User: The target is the protein-export chaperone SecB, from a Pseudomonadota bacterium.

Target sequence: MSEPSVSQQPSNVFEIQRLYVQKQSCQVPHAPGIFQQELKDVKPETTVEMNIQNRSLNNDLFEVTMTFHVTMKIQQQTALSLEVTQAGIFKLVNFDDKQKDFLLSAYCAGILFPYVRKQISDLTQSAGFLPITLPPVNFEQAYQQRQQQQQQQSNAPANTEWEKVTVQ

Starting nanobody, numbered sequentially like the target: EVQLVESGGGLVQPGGSLRLSCAASGGTFGVPAMGWFRQAPGKEREFVAAINLVRDKIAYADSVKGRFTISADNSKNTAYLQMNSLKPEDTAVYYCAKRDILGIDDWGQGTLVTVSS

Predicted starting complex, target first:
Amino acid sequence: MSEPSVSQQPSNVFEIQRLYVQKQSCQVPHAPGIFQQELKDVKPETTVEMNIQNRSLNNDLFEVTMTFHVTMKIQQQTALSLEVTQAGIFKLVNFDDKQKDFLLSAYCAGILFPYVRKQISDLTQSAGFLPITLPPVNFEQAYQQRQQQQQQQSNAPANTEWEKVTVQ
Amino acid sequence: EVQLVESGGGLVQPGGSLRLSCAASGGTFGVPAMGWFRQAPGKEREFVAAINLVRDKIAYADSVKGRFTISADNSKNTAYLQMNSLKPEDTAVYYCAKRDILGIDDWGQGTLVTVSS
Repeated sequence: MSEPSVSQQPSNVFEIQRLYVQKQSCQVPHAPGIFQQELKDVKPETTVEMNIQNRSLNNDLFEVTMTFHVTMKIQQQTALSLEVTQAGIFKLVNFDDKQKDFLLSAYCAGILFPYVRKQISDLTQSAGFLPITLPPVNFEQAYQQRQQQQQQQSNAPANTEWEKVTVQ
Repeated sequence: EVQLVESGGGLVQPGGSLRLSCAASGGTFGVPAMGWFRQAPGKEREFVAAINLVRDKIAYADSVKGRFTISADNSKNTAYLQMNSLKPEDTAVYYCAKRDILGIDDWGQGTLVTVSS
């Protein structure tokens, strides 16, 4: 009597190949006047927009990009306008399509986000303002919420103009 | 958690004007994009107008161009829809919408606008 041998199964491979800032810009369009205002009791208003994209490079390699647009306004004037595109090249081997979607849409975002947080803070300081530090974000939970919204019926139609205005 | 509260709906005669407001509260980041949709009885919800405060972009449905104006006040996290030259076909429940930076849409409860003699 012999025991059957246990065969080795191919393992999932996830690797960070390279991380880099693909693009960044920073504009202070109303300098120097914006710095000459009395700012003691004026609270800046900050808005943030984010976009995550990915693309296949070859074989098992994917580029994931995370783009943040940040606008700071003081008394309804744009004080600061900045953009950061943080990128990474990732190797994904032996994942099915559903697993790849999760990794590229959520998991990689969590890897890239701290680098974006740092770069935004650095650019804000370089522009002569107090640093903007992005708060924590749970990209995996957000991914699950988006999946749930796609499955739930609503009277909100798919709309090209809404998508164009909300995503670049 | 983000909440959206619409106000300003009501009954108005054709050719009249109304101003809708949508106040957003809660959330971790400022509001990057807000918009308005409407739903007439027996019809699907349709796009009306949107504004992206980060990119200073504005879009309107063709049916309201020249008559409606969207604006926002970031200090109050509020979007406005100025509706002029109102027509009976503008009668609908108007819904405020917001898309956060994570791509999640939130909707208000709606405010009724009735345009009739």

Every structure and binding effect discussed here is a computed prediction, not a measurement.

The first step changes the binder's proline 32 to alanine, valine 54 to alanine and isoleucine 101 to phenylalanine. What happens?

Expert: The design is about level by the score, so the starting sequence remains the current lead. In CDR3, Ile101 touches the target's Val48 and Glu49, while the larger phenylalanine reaches Val48, Met50, Phe68 and Val137. However, Ala32 in CDR1 loses proline's contact with target Glu49, and Ala54 in CDR2 keeps only Glu49 of valine's several partners. Gains and losses may cancel.

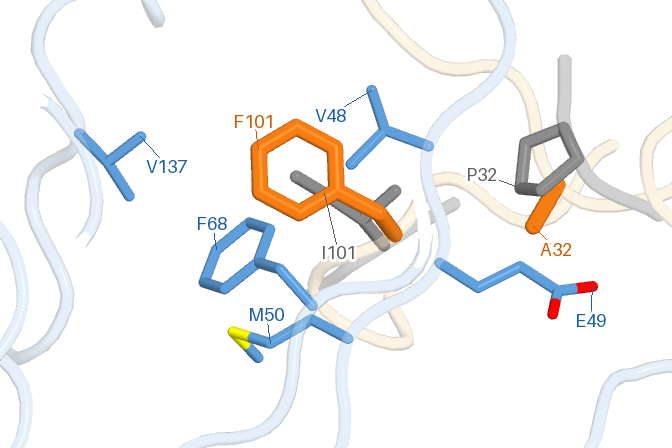
Isoleucine 101 to phenylalanine and proline 32 to alanine near target Val48, Glu49 and Phe68, with old side chains gray, new ones orange and target residues blue. These views use one predicted model apiece and draw its polar contacts as dashes; a bond that most other predictions lack is treated as absent in the text.

User: What about isoleucine 104 to phenylalanine?

Expert: The calculation disfavors it. This CDR3 isoleucine rests against Ala142 and Gln145 on a target helix. A rigid ring may be too bulky there, but the variant cannot be placed reliably, so that is a guess.

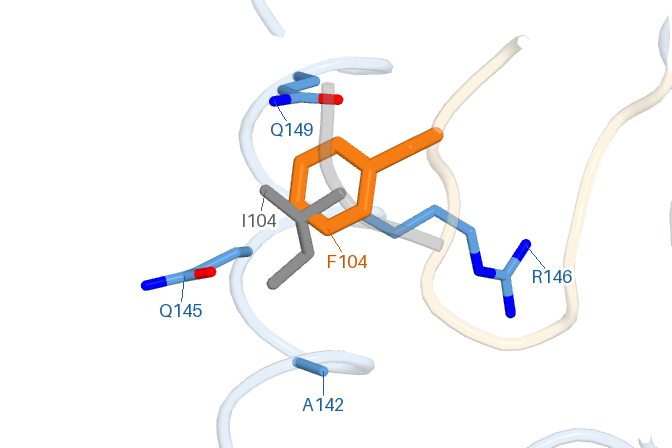
Isoleucine 104 to phenylalanine beside target Ala142 and Gln145.

User: Next come leucine 53 to phenylalanine, valine 54 to threonine and leucine 102 to methionine.

Expert: Together they are predicted to bind worse. Leu53 only grazes the target, but Val54 lies against its Thr47, Val48, Glu49 and His69, and Leu102 against its Val137, Phe139 and Ala142. Threonine adds polarity and methionine adds flexibility at these close contacts. With no dependable model of the complex, no single change can be blamed.

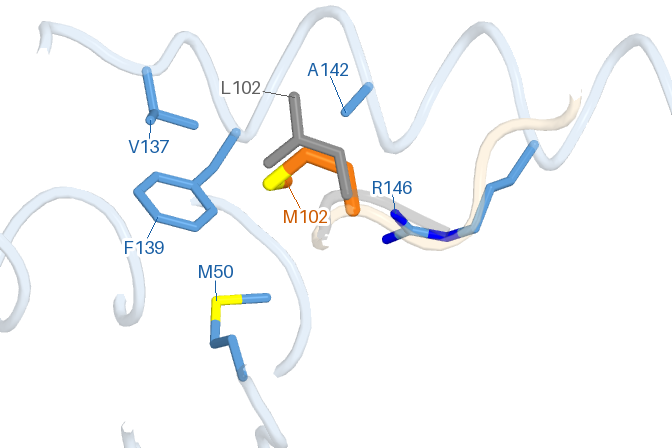
Leucine 102 to methionine near target Val137, Phe139 and Ala142.

User: And phenylalanine 29 to valine?

Expert: That is inferior by the score. The CDR1 ring covers a hydrophobic patch formed by the target's Val48, Leu134, Pro135 and Val137. Valine is probably too short to span it, though the variant's position on the target is uncertain.

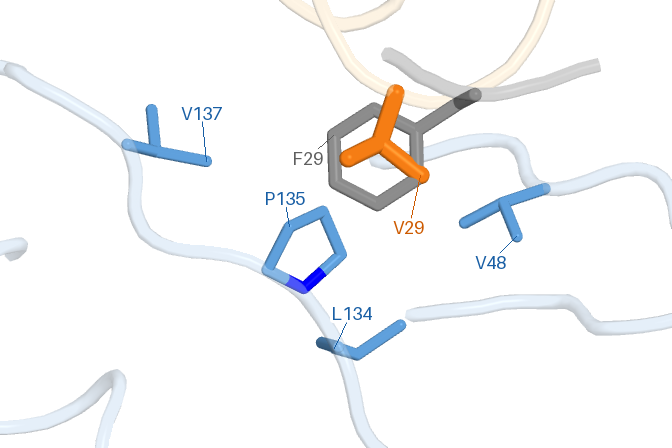
Phenylalanine 29 to valine by target Val48, Leu134, Pro135 and Val137.

User: How does asparagine 52 to glutamate fare?

Expert: It is predicted to bind worse. Asn52 in CDR2 hydrogen-bonds to the target's Glu49 and to the backbone of its Val165. No trustworthy arrangement emerges for the variant, but glutamate would lack the amide's hydrogen-bond donor and bring negative charge near Glu49.

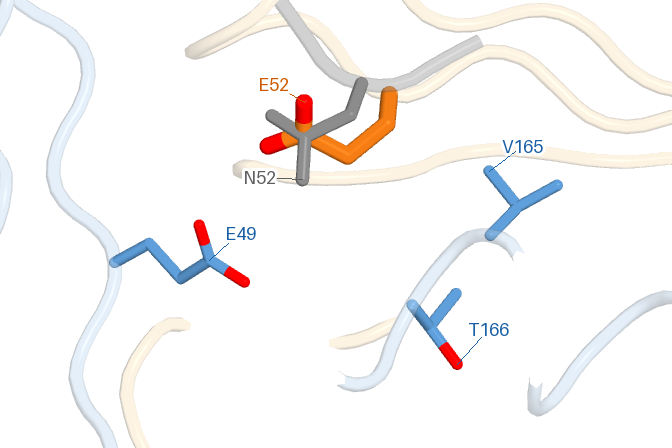
Asparagine 52 to glutamate near target Glu49 and Val165.

User: What does isoleucine 101 to tryptophan do?

Expert: The calculation strongly favors it, and it becomes the current lead. Where isoleucine meets only the target's Val48 and Glu49, tryptophan contacts Val48, Phe68, Phe113, Pro135 and Val137, and its backbone hydrogen-bonds to that of Met50. The broad indole ring seems to fill a hydrophobic pocket that isoleucine leaves mostly empty. Nearby, binder Val54 gains contact with target Val70, while binder Leu102 loses Ala142.

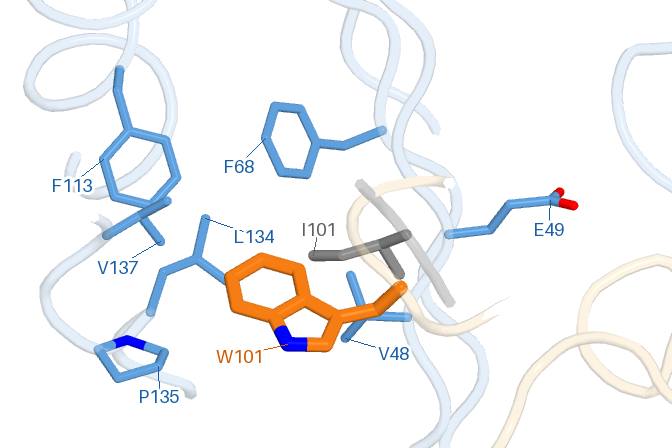
Isoleucine 101 to tryptophan among target Val48, Phe68, Phe113, Pro135 and Val137.

User: With Trp101 in place, what about aspartate 105 to serine?

Expert: This is inferior to the current lead by the score. Asp105 in CDR3 hydrogen-bonds to the target's Trp162 and, through its own backbone, to Gln149. The shorter serine merely brushes target Arg146 and Gln149. The binder also shifts, and its Gly30 loses a backbone hydrogen bond to target Thr46, suggesting that aspartate helps set the orientation.

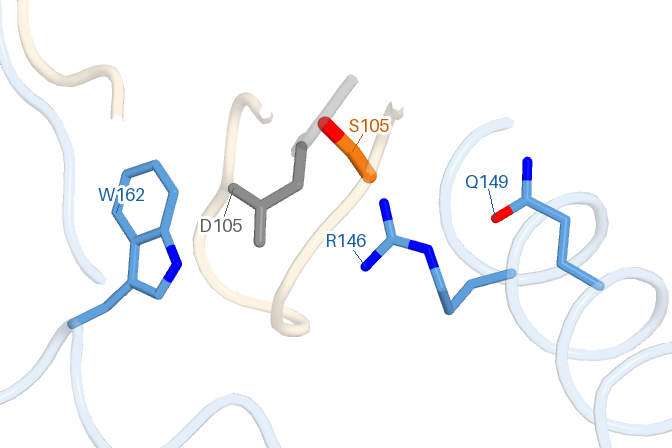
Aspartate 105 to serine near target Arg146, Gln149 and Trp162.

User: Now take threonine 28 to proline, alanine 33 to valine and alanine 97 to leucine.

Expert: This design is predicted to bind better, and all three changes carry forward into the current lead. In CDR1, Pro28 settles against the target's Pro135 and Val33 against its Trp162, where the old residues make only glancing contact. Leu97 in CDR3 meets Trp162 as alanine does, but with a larger side chain. Framework Phe37 also gains target Ala156 and Pro157, although binder Arg99 and Asp105 lose hydrogen bonds. Fuller nonpolar contact plausibly explains the gain, but no one change can take the credit.

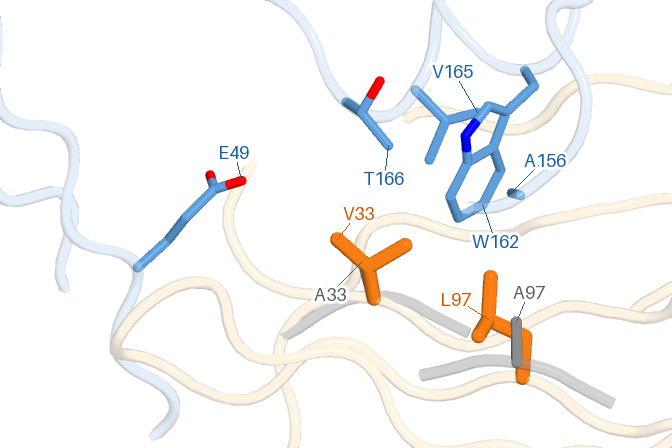
Alanine 33 to valine and alanine 97 to leucine around target Trp162.

User: Does isoleucine 51 to serine make a difference?

Expert: Hardly any by the score, so the current lead keeps isoleucine. This CDR2 residue only skims the target's Val165, and serine makes no consistent contact, so there seems little to lose.

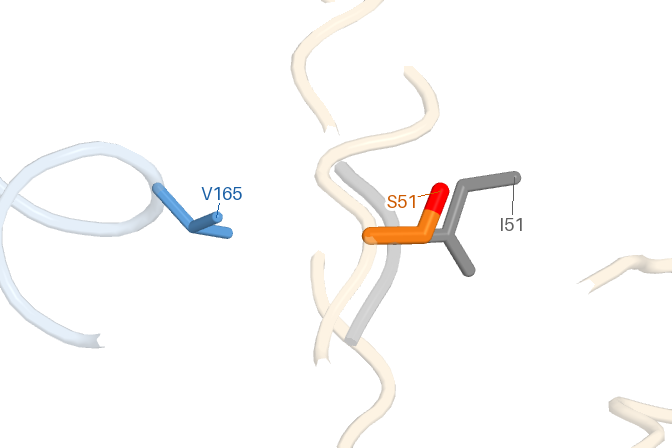
Isoleucine 51 to serine near target Val165.

User: What follows from glycine 30 to lysine, alanine 50 to proline and arginine 55 to glutamate?

Expert: The combination is strongly disfavored by the calculation. Lys30 keeps glycine's backbone hydrogen bond to the target's Thr46, and Pro50 keeps alanine's contacts with target Trp162 and Val165. Arg55 in CDR2 forms a salt bridge with target Glu49, leans on His69 and Gln168, and hydrogen-bonds to the backbones of Val165 and Val167. Glutamate gives all that up and puts like charge beside Glu49. It is the likeliest cause, though this step does not isolate it.

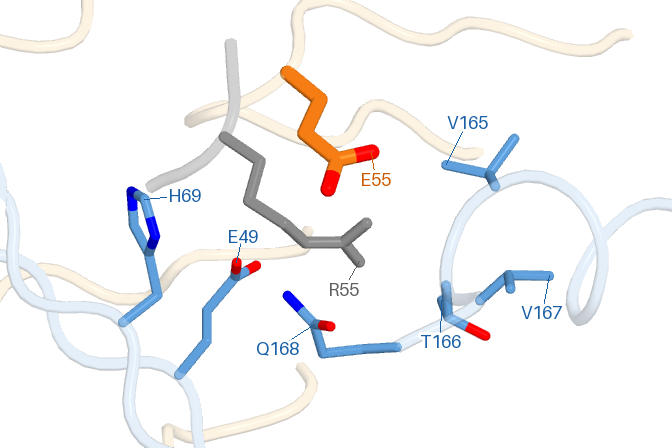
Arginine 55 to glutamate near target Glu49, His69, Val165 and Val167.

User: And arginine 55 to leucine by itself?

Expert: It is predicted to bind worse. Leucine touches the target's His69 and Val167 but can form neither the salt bridge nor the side-chain hydrogen bonds. Nonpolar contact apparently cannot replace them.

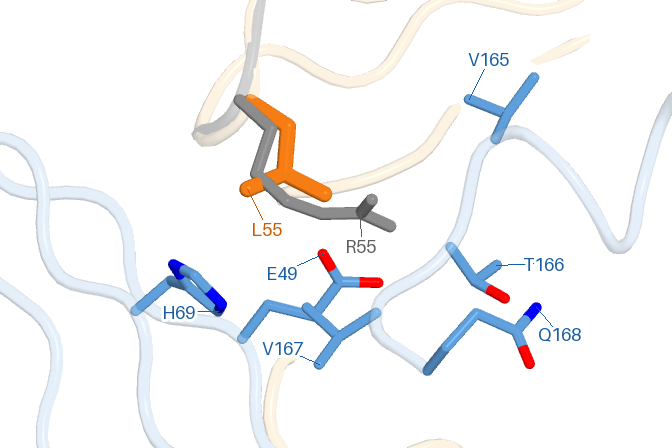
Arginine 55 to leucine beside target Glu49, His69 and Val167.

User: How about phenylalanine 29 to leucine, valine 33 to alanine and leucine 53 to arginine?

Expert: By the score, that set is inferior. Leu29 retains the target's Val48 and Pro135 but loses the ring's contacts with Thr46 and Leu134, and binder Pro28 slips off Pro135. Ala33 still touches target Trp162, and Arg53 stays peripheral, like the leucine it replaces. A cost from shrinking residue 29 would fit the earlier valine result, but the other changes may contribute.

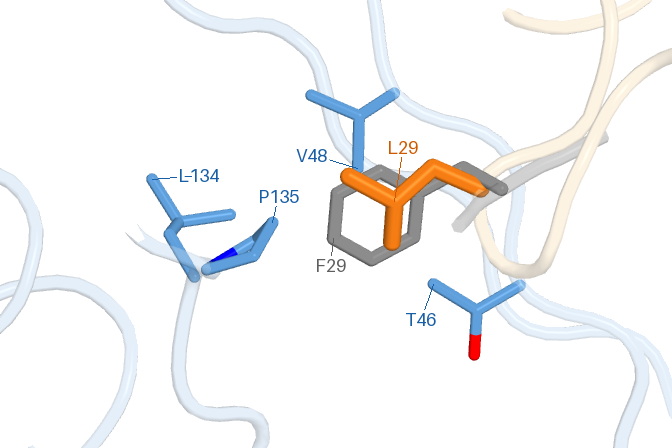
Phenylalanine 29 to leucine by target Thr46, Val48, Leu134 and Pro135.

User: What is the outcome for arginine 55 to asparagine?

Expert: The calculation disfavors it. Asparagine makes no lasting contact with the target, and neighboring binder Val54 loses target Glu49. Although polar, asparagine is uncharged and probably too short to reach arginine's partners.

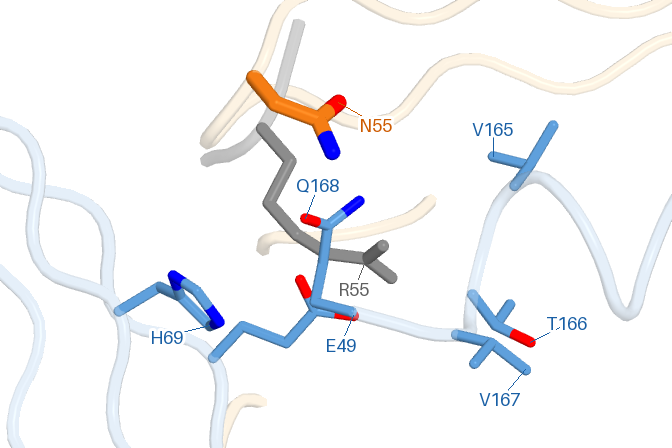
Arginine 55 to asparagine near target Glu49, Val165 and Val167.

User: Next are glycine 30 to alanine, isoleucine 51 to valine and arginine 55 to methionine.

Expert: This design is predicted to bind much worse. Ala30 lacks glycine's backbone hydrogen bond to the target's Thr46, while Val51 remains marginal beside target Val165. Methionine is long and flexible like arginine, yet keeps only the contact with target His69. The lost polar bonds at both 30 and 55 may matter, but their shares cannot be separated.

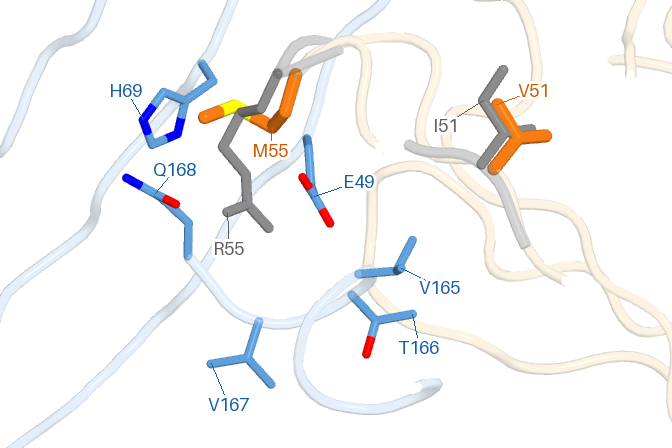
Arginine 55 to methionine and isoleucine 51 to valine near target Glu49, His69 and Val165.

User: And arginine 55 to tyrosine?

Expert: It is far inferior by the score. The ring preserves contact with the target's His69 and Gln168, but the salt bridge to Glu49 and the bonds to the Val165 and Val167 backbones disappear. Those losses are common to every replacement here, so they do not explain why tyrosine costs more than leucine or asparagine.

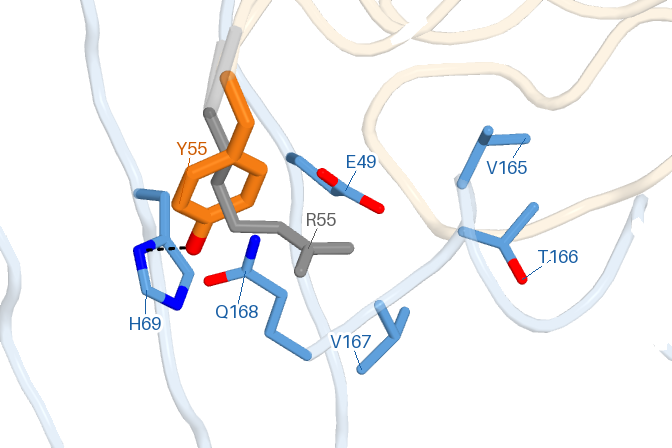
Arginine 55 to tyrosine beside target Glu49, His69 and Gln168.

User: What about glycine 30 to tyrosine, aspartate 56 to threonine and tryptophan 101 to phenylalanine?

Expert: The calculation heavily disfavors them. Tyr30 lies along the target's Thr46, Thr47 and Val48 without glycine's backbone hydrogen bond, and binder Phe29 loses Thr46 and Val48. Thr56 gives up aspartate's salt bridge to target Lys73. Phe101 still meets target Val48, Phe68 and Val137, but loses Phe113, Pro135 and the backbone bond to Met50. Any of these could contribute.

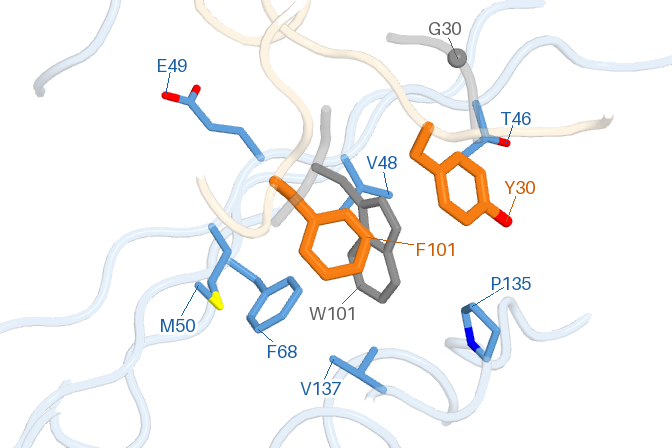
Tryptophan 101 to phenylalanine and glycine 30 to tyrosine near target Thr46, Val48, Phe68 and Pro135.

User: Which design is best overall?

Expert: The one carrying isoleucine 101 to tryptophan, threonine 28 to proline, alanine 33 to valine and alanine 97 to leucine. It is predicted to bind much better than the start, and its interface is modelled with confidence.

Final sequence: EVQLVESGGGLVQPGGSLRLSCAASGGPFGVPVMGWFRQAPGKEREFVAAINLVRDKIAYADSVKGRFTISADNSKNTAYLQMNSLKPEDTAVYYCLKRDWLGIDDWGQGTLVTVSS

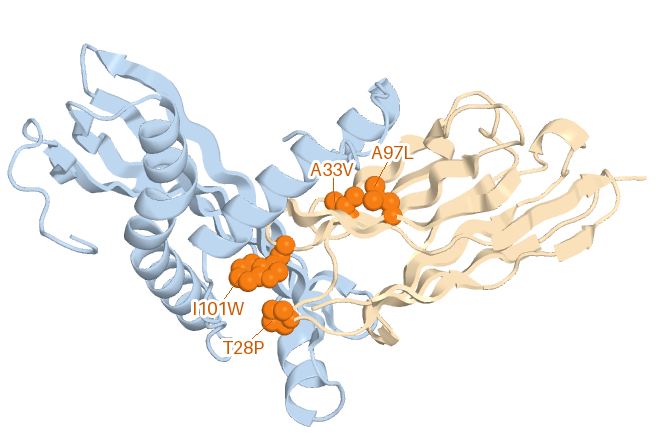
The whole final complex, with the target pale blue, the binder pale orange and side chains that differ from the start as orange spheres.

User: What does this target want from a binder?

Expert: The predictions favor large aromatic side chains on its hydrophobic surface: binder Trp101 against the target's Val48, Phe68, Phe113, Pro135 and Val137, and binder Phe29 over Val48, Leu134 and Pro135. Binder Pro28, Val33 and Leu97 are favored as a group, adding nonpolar contact at target Pro135 and Trp162.

Around target Glu49, they favor hydrogen-bond donors and positive charge: binder Asn52 and Arg55, which also reach the target's backbone at Val165. Binder Asp105 is preferred to serine. Binder Gly30, Val54 and Asp56 make plausible supporting contacts, but are only changed in combinations, while position 51 seems tolerant.

The predictions argue against shrinking binder residue 29, putting phenylalanine at 104, placing acidic residues near target Glu49, and trading binder Arg55 for any of the alternatives tried.